# Mutating a nanobody against an OB domain-containing protein

A loop glutamine sits at the heart of this site on the target, an OB domain-containing protein, where it hydrogen-bonds to the nanobody's backbone in CDR1 and CDR3. All structures and binding outcomes here are computer predictions, not measurements.

Target sequence: MVNEVKYQDFAYNIGKVVKIRGKVAKEIWQHMTTIINSHDNMEYFDMEENYQIVVYSKDLISRSGTVELTGELIKIEGKHKNPKSKIHDDFYEFQLIVDSWKEVEID

Starting nanobody: EVQLVESGGGLVQPGGSLTLSCAASGFTFRRYAMAWYRQAPGKKRELVAGINPNGPTKYMDSVKGRFTISRDNAKNSVYLQMNSLRAEDTAVYYCARHNNGELDEDSVDHWGQGTLVTVSS

Folding the sequences together gives this model.
């Protein structure tokens, strides 16, 4: 059974297939990004908790309404760009590799 | 017009605590990565802590475990809680806005005026 998860539960669901609900974002917040070769469309997705997550898909979602995404929750980690920097490497962001999606009727 | 206004600096004894605040205006705060930098006399300005719009944080090694960066998007504010302060933490602390979510040290596009923290017996 694939459960819908909220932002607060992402840390407990790394590597699992989850469901999230929201809308494809029109305005981009600043994020860490990566390349997912098998899912080369990158979109920004607004969740109900005023949280924006980067999502990667094989086919653009491109819907204006509420969508439920099913996919693998991943954790991406930042990199030190200055070799003399003494920054701890626990900097990370949760993102989603989308397996499938469907529009959600909201009344 | 982008404005970043720091407050909360002062004189504190070693082992003490301070909370710095940065009030932001003139941009959509929610969308931007923010950071605290510091500059001690005669030294380069250095990243202390950064925070992305969704909350992920990073810290310089010497402050991890002692300092906590946070943000309140409803108040357009960034905070730095500084605990277990040491003499080496004496510096002017600057609020900064970054132009990307990687928080690269060279990607700051706006600086605050700075607030002085002095840690002294």
């Amino acid at each position: 059974m694939v459960n819908e998860v909220k932002y607060q539960d992402f840390a407990y669901n790394i590597g699992k297939v989850v469901k999230i609900r929201g809308k494809v974002a029109k305005e981009i917040w600043q994020h860490m990004t990566t390349i997912i070769n098998s899912h080369d469309n990158m979109e920004y997705f607004d969740m109900e908790e005023n949280y924006q997550i980067v999502v990667y898909s094989k086919d653009l979602i491109s819907r204006s309404g509420t969508v439920e995404l099913t996919g693998e929750l991943i954790k991406i980690e930042g990199k030190h760009k200055n070799p003399k920097s003494k920054i701890h490497d626990d900097f990370y962001e949760f993102q989603l590799i989308v397996d499938s999606w469907k529009e959600v009727e909201i009344d | 017009e982008v404005q970043l206004v720091e407050s909360g600096g002062g004189l504190v004894q070693p082992g003490g605590s301070l909370t710095l605040s940065c009030a932001a205006s003139g941009f959509t705060f929610r969308r931007y990565a923010m950071a605290w930098y510091r500059q001690a006399p005669g030294k380069k300005r250095e990243l202390v802590a950064g925070i992305n719009p969704n909350g992920p944080t990073k810290y310089m090694d010497s402050v991890k475990g002692r300092f906590t960066i946070s943000r309140d998007n409803a108040k357009n504010s960034v905070y730095l809680q500084m605990n277990s302060l040491r003499a080496e933490d004496t510096a002017v602390y600057y609020c900064a806005r970054h132009n990307n979510g990687e928080l690269d040290e060279d990607s700051v596009d706006h600086w605050g005026q700075g607030t002085l923290v002095t840690v002294s017996s």

The glutamine is the target's Gln30, and its Trp29 and Phe91 offer aromatic surfaces nearby. Each mutant is built from and compared with the template, the best design so far.

## N100L

In predicted binding, N100L is a large step backward from the template. Asn100 in the binder's CDR3 only grazes target Gln30, yet with leucine the nanobody cannot be placed reliably. So light a contact does not explain the loss, which may involve the shape of the loop.

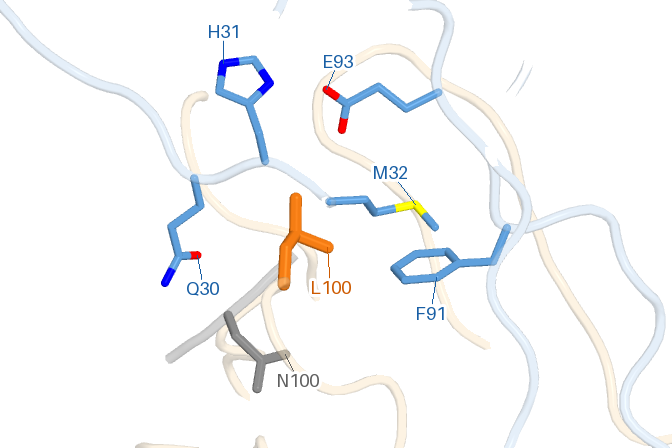
N100L near target Gln30, His31 and Met32, with the old side chain gray, the new one orange and target residues blue. Each close-up shows one of several predicted models, with close polar atoms joined by dashes; the text follows the consensus of the predictions, so the two can differ.

## R30V

With R30V, the nanobody is expected to bind about as strongly, and the template stays. Arg30 in CDR1 rests on target Trp29 and hydrogen-bonds to the backbone of target Asn50. Valine keeps only the packing. The backbone bond from binder Asp61 to target Lys86 and the salt bridge from binder Asp104 to target Lys81 also go, suggesting that these polar links are dispensable.

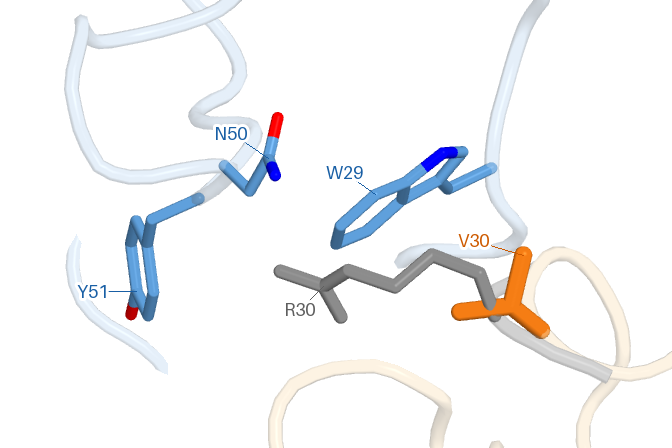
R30V beside target Trp29, Asn50 and Tyr51.

## N52T/H98T/E105H

Predicted affinity with N52T/H98T/E105H: much worse. In the template, CDR2's Asn52 lies against target Phe91, while in CDR3 the backbone of His98 bonds to target Gln30 and Glu105 brushes target Ile87. The mutant gives no dependable complex, and no one mutation can be blamed.

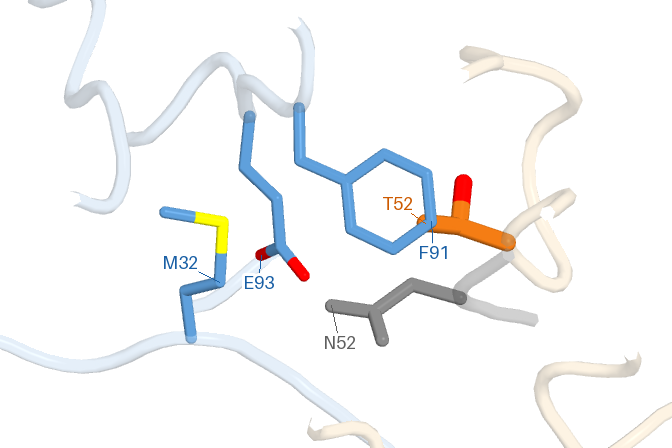
N52T near target Met32, Phe91 and Glu93.

## Y32Q/Y59V/G101T

For modelled binding, Y32Q/Y59V/G101T is a major setback. Before mutation, binder Tyr32 packs against target Gln30, binder Tyr59 pairs backbone to backbone with target His88, and binder Gly101 skims the target's Gln30 loop. Afterward the placement is uncertain. Lost aromatic packing and crowding at the glycine are both plausible causes.

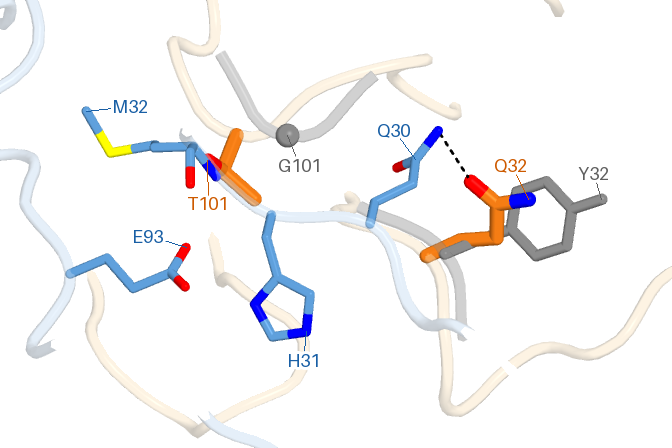
G101T and Y32Q around target Gln30, His31 and Met32.

## E102G

Carrying E102G, the nanobody is predicted to bind far less strongly. Glu102 in CDR3 leans on target Met32 and hydrogen-bonds to the backbone of target Thr33. Glycine removes the side chain and probably loosens the loop, and no convincing bound arrangement emerges.

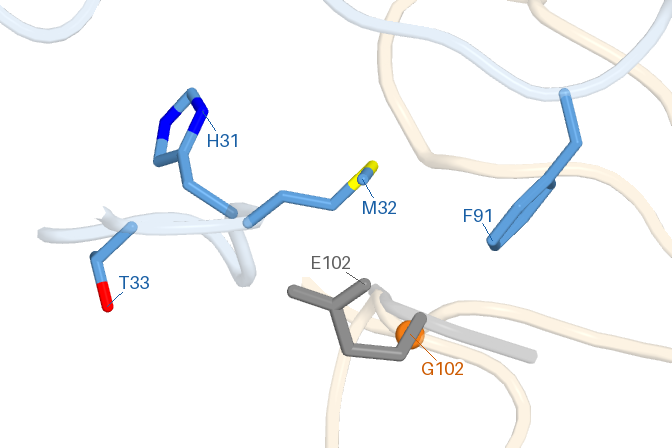
E102G beside target Met32 and Thr33.

## L103A

Computed affinity with L103A: sharply lower. Leu103 in CDR3 makes a hydrophobic contact with target Phe91. Alanine is probably too short to cover that ring, though the mutant's position is too uncertain to confirm this.

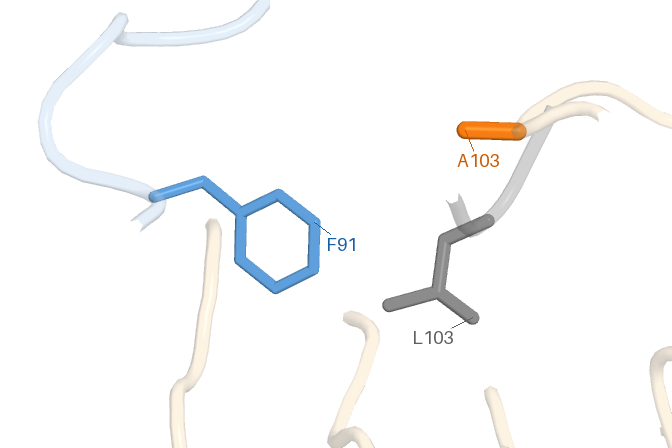
L103A laid onto the earlier design's pose, beside target Phe91.

## G101H

In predicted binding, G101H falls far behind the template. Gly101 in CDR3 lightly touches target Gln30, His31, Met32 and Phe91, and histidine leaves no trustworthy pose. Like the earlier mutant containing threonine here, it suggests either little room for a side chain or a turn that needs glycine.

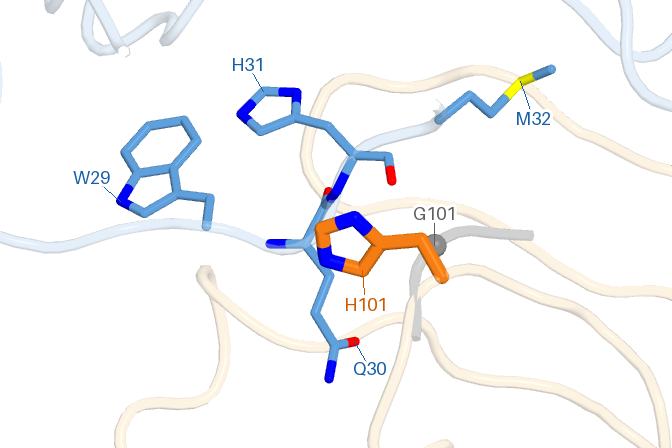
G101H laid onto the earlier design's pose, near target Gln30, His31 and Met32.

## D104F

With D104F, binding is expected to be much weaker. Asp104 in CDR3 packs against target Lys81 and pairs with its charge. Phenylalanine cannot form that salt bridge, and the mutant has no clear docking position. Since R30V loses the same bridge at no evident cost, the bulky ring or a disturbed loop is the likelier cause.

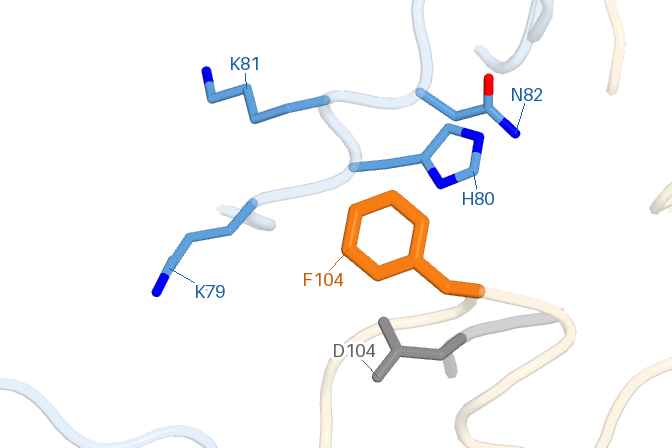
D104F near target Lys79, His80 and Lys81.

## N54E/Y59L/L103W

Modelled affinity with N54E/Y59L/L103W: greatly reduced. Asn54 in CDR2 nestles against target Trp29 and Tyr51 and bonds to the backbone of target Gln52. Binder Tyr59 and Leu103 engage target His88 and Phe91, respectively. The longer glutamate or larger tryptophan may not fit, but there is no reliable structure to show it. The starting design remains the template.

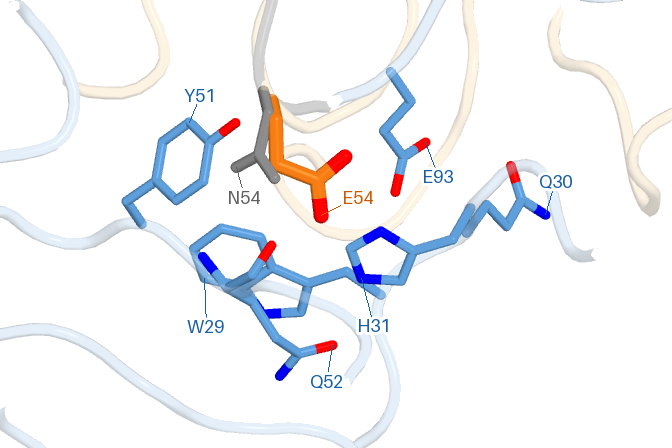
N54E laid onto the earlier design's pose, near target Trp29, Tyr51 and Gln52.

## P56V/Y59L

In predicted binding, P56V/Y59L improves on the template. In CDR2, Val56 covers target Phe91 and Tyr92 as proline does. Leu59 gives up the backbone bond to target His88 and merely brushes target Ile87, and binder Asp104 loses its salt bridge. These contacts do not explain the gain, although replacing proline may let CDR2 relax. Both mutations enter the template.

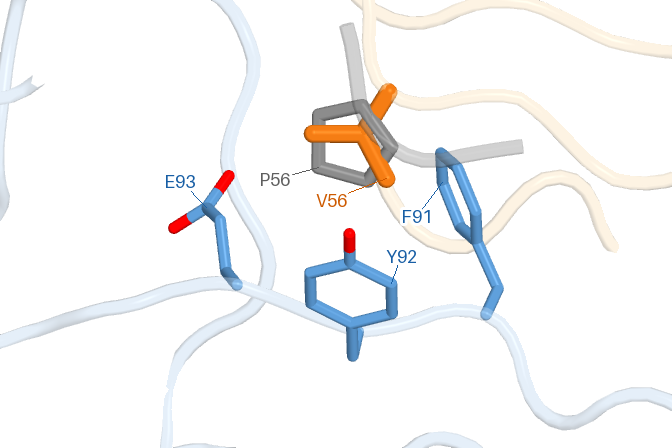
P56V beside target Phe91, Tyr92 and Glu93.

## A33V/L59Y/N100S

With A33V/L59Y/N100S, the nanobody is predicted to bind more strongly. Val33 in CDR1 keeps alanine's backbone bond to target Gln30 and also reaches target Phe91. The binder's restored Tyr59 and new Ser100 stay in marginal contact with target Ile87 and Gln30, respectively.

Elsewhere, binder Lys58 shifts from target Ile87 to Asp90, while binder Pro53 and Asn54 lose their respective packing with target Gln30 and Trp29. Valine's added hydrophobic contact could contribute, but it is not tested alone. This mutant becomes the template.

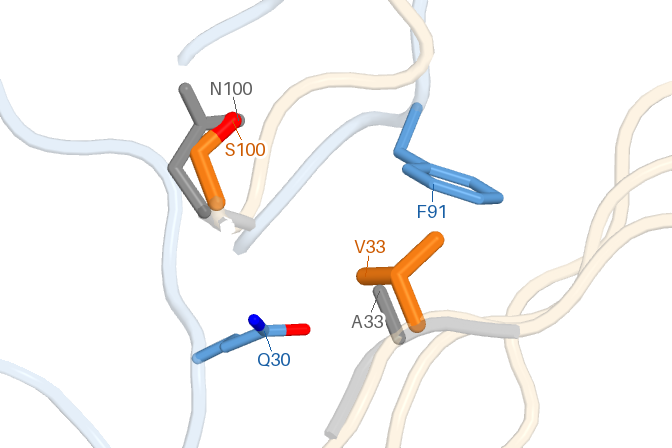
A33V and N100S near target Gln30 and Phe91.

## V56P/S100T

Predicted affinity with V56P/S100T: far lower. The template's Val56 lies on target Phe91 and Tyr92, and its Ser100 grazes target Gln30. The mutant cannot be positioned with confidence. Proline may stiffen CDR2 again, or threonine's branched side chain may distort CDR3, and the effects cannot be separated.

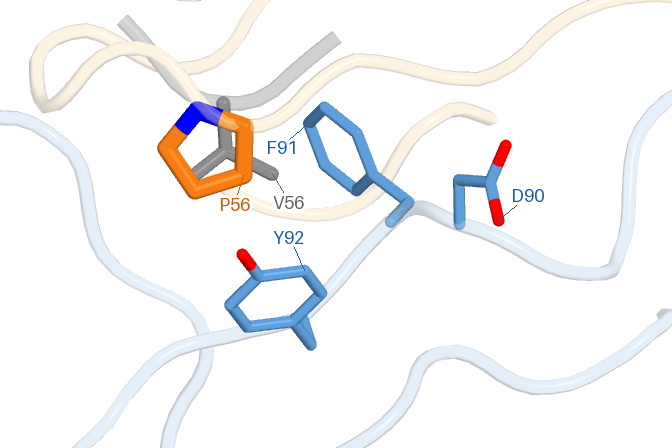
V56P beside target Asp90, Phe91 and Tyr92.

## Y32R/N54D

In computed binding, Y32R/N54D is a long step backward. Both mutations put charge into neutral contacts: binder Tyr32 against target Gln30, and binder Asn54 against target Tyr51 and the Gln52 backbone. No credible complex results. Aspartate lacks asparagine's side-chain hydrogen-bond donor, which may matter, as the earlier mutant with glutamate here also fares badly. Neither acid is tested alone.

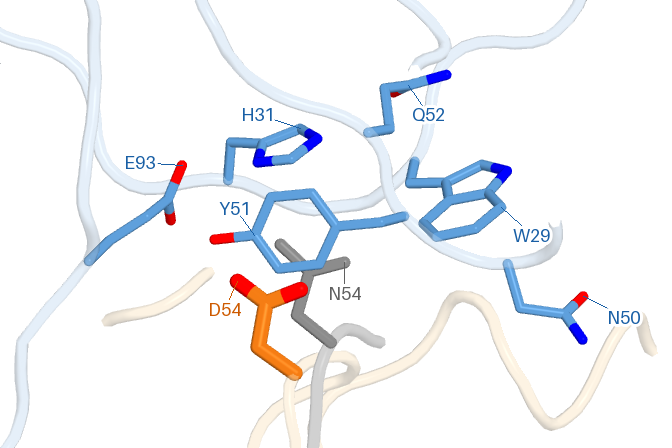
N54D near target Trp29, Tyr51 and Gln52.

## R30Y/V56M

Given R30Y/V56M, the nanobody is expected to bind less strongly. Binder Tyr30 keeps the contact with target Trp29 and adds a hydrogen bond to target Glu27. Binder Met56 still covers target Phe91 and Tyr92, and binder Asn54 regains target Trp29. The contacts look richer, so they do not account for the decline.

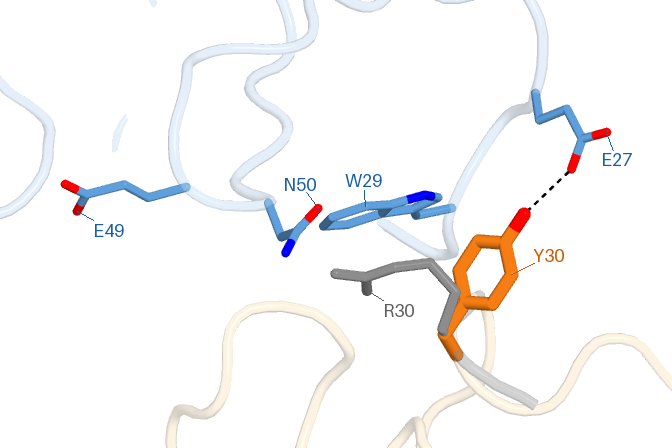
R30Y beside target Glu27 and Trp29.

## E102G on the current template

Modelled affinity with E102G: again much worse. In this template, binder Glu102 sits near the like charge of target Asp90. Glycine removes that apparent repulsion but makes only faint contact with target Met32, Asp90 and Phe91. A loss in two different surroundings suggests that glycine here makes CDR3 too flexible.

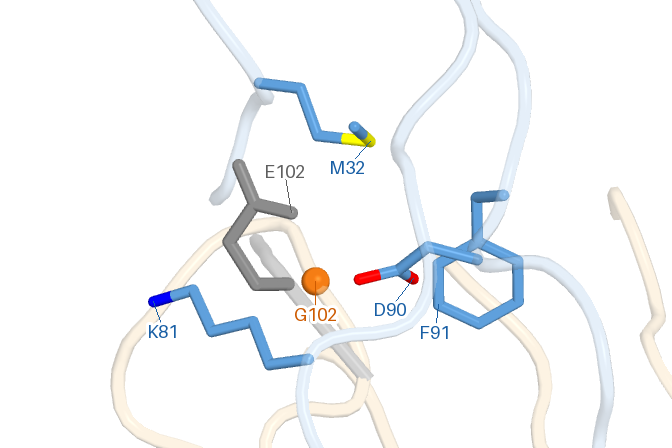
E102G near target Met32, Asp90 and Phe91.

## K58G

In predicted binding, K58G is an improvement over the template. Lys58 in CDR2 lies against target Asp90 and Phe91, whereas glycine scarcely reaches that ring. The binder's framework Lys64 now forms a salt bridge with target Asp90, and its Glu102 bonds to the backbone of target Lys79, although its Val56 leaves target Tyr92. Removing the long side chain may let the surfaces settle together differently. K58G is carried forward.

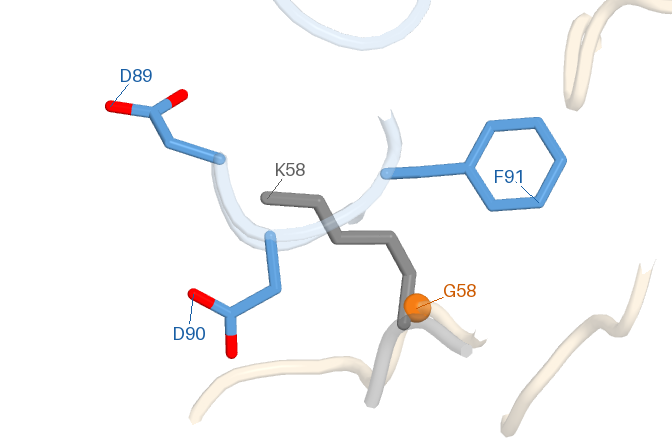
K58G beside target Asp89, Asp90 and Phe91.

## R30Y/N52F

With R30Y/N52F, binding is predicted to be far weaker. Binder Tyr30 trades packing on target Trp29 for a hydrogen bond to target Glu27, and binder Phe52 reaches target Met32 as well as Phe91. Although binder Asn54 regains target Trp29, the binder's Arg31, Glu102 and Leu103 lose contacts with target Glu27, Lys79 and Ile87, respectively. The larger rings may push neighbouring loops out of place.

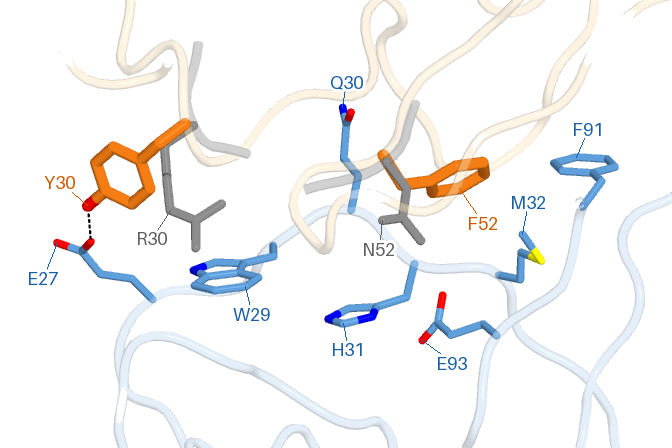
N52F and R30Y among target Glu27, Trp29, Met32 and Phe91.

## V33H

Computed affinity with V33H: steeply down. In this template, binder Val33 retains just its backbone bond to target Gln30. Histidine keeps it and packs against target Phe91, but binder Asn52 loses that ring and binder Glu102 loses its bond to target Lys79. Binder Arg31 moves from target Glu27 to Ile28, and new contacts with target Asn50 and Tyr92 do not compensate. A position that accepts alanine and valine seems too tight or too nonpolar for histidine.

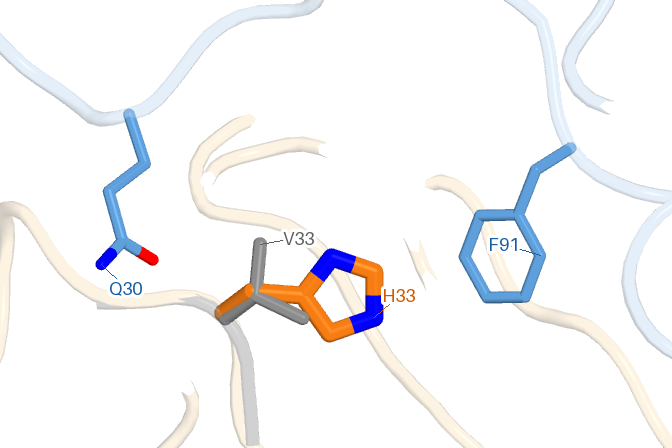
V33H beside target Gln30 and Phe91.

## A33V/P56V/K58G/N100S

The best design overall is the template established by K58G. It carries A33V/P56V/K58G/N100S, with its original Tyr59 restored. It is predicted to bind far better than the starting nanobody, and its interface is modelled with confidence.

Final sequence: EVQLVESGGGLVQPGGSLTLSCAASGFTFRRYVMAWYRQAPGKKRELVAGINPNGVTGYMDSVKGRFTISRDNAKNSVYLQMNSLRAEDTAVYYCARHNSGELDEDSVDHWGQGTLVTVSS

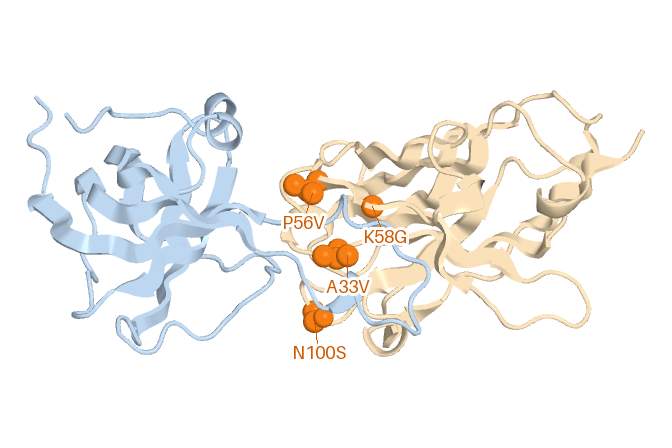
The whole final complex, with the target pale blue, the binder pale orange and side chains that differ from the start as orange spheres.

## What this target wants from a binder

The predictions favor a binder that holds target Gln30 through backbone hydrogen bonds, here from Arg31, Val33 and His98, with binder Tyr32 packed alongside. The binder's Arg30, Arg31 and Pro53 cover target Trp29, and valine serves about as well at position 30 in the starting design. The binder's Asn52, Val56 and Leu103 surround target Phe91. Further polar links join binder Asn54 and Glu102 to the target backbone, and binder Lys64 to target Asp90.

On the binder, the favored side chains are mostly compact: valine at 33 and 56, glycine at 58 and 101, a small polar residue at 100, and neutral asparagine at 52 and 54. Glutamate at 102, leucine at 103 and aspartate at 104 are worth keeping. Among the gains, only K58G is isolated, so the other new residues are supported only in combination.

The predictions argue against histidine at binder positions 33 or 101, leucine at 100, phenylalanine at 104, and trimming 102 to glycine or 103 to alanine. Less directly, they disfavor acids at 54 and a large ring at 52. Around this site, added contacts alone are a poor guide to predicted binding, and room for the loops to settle appears to matter more.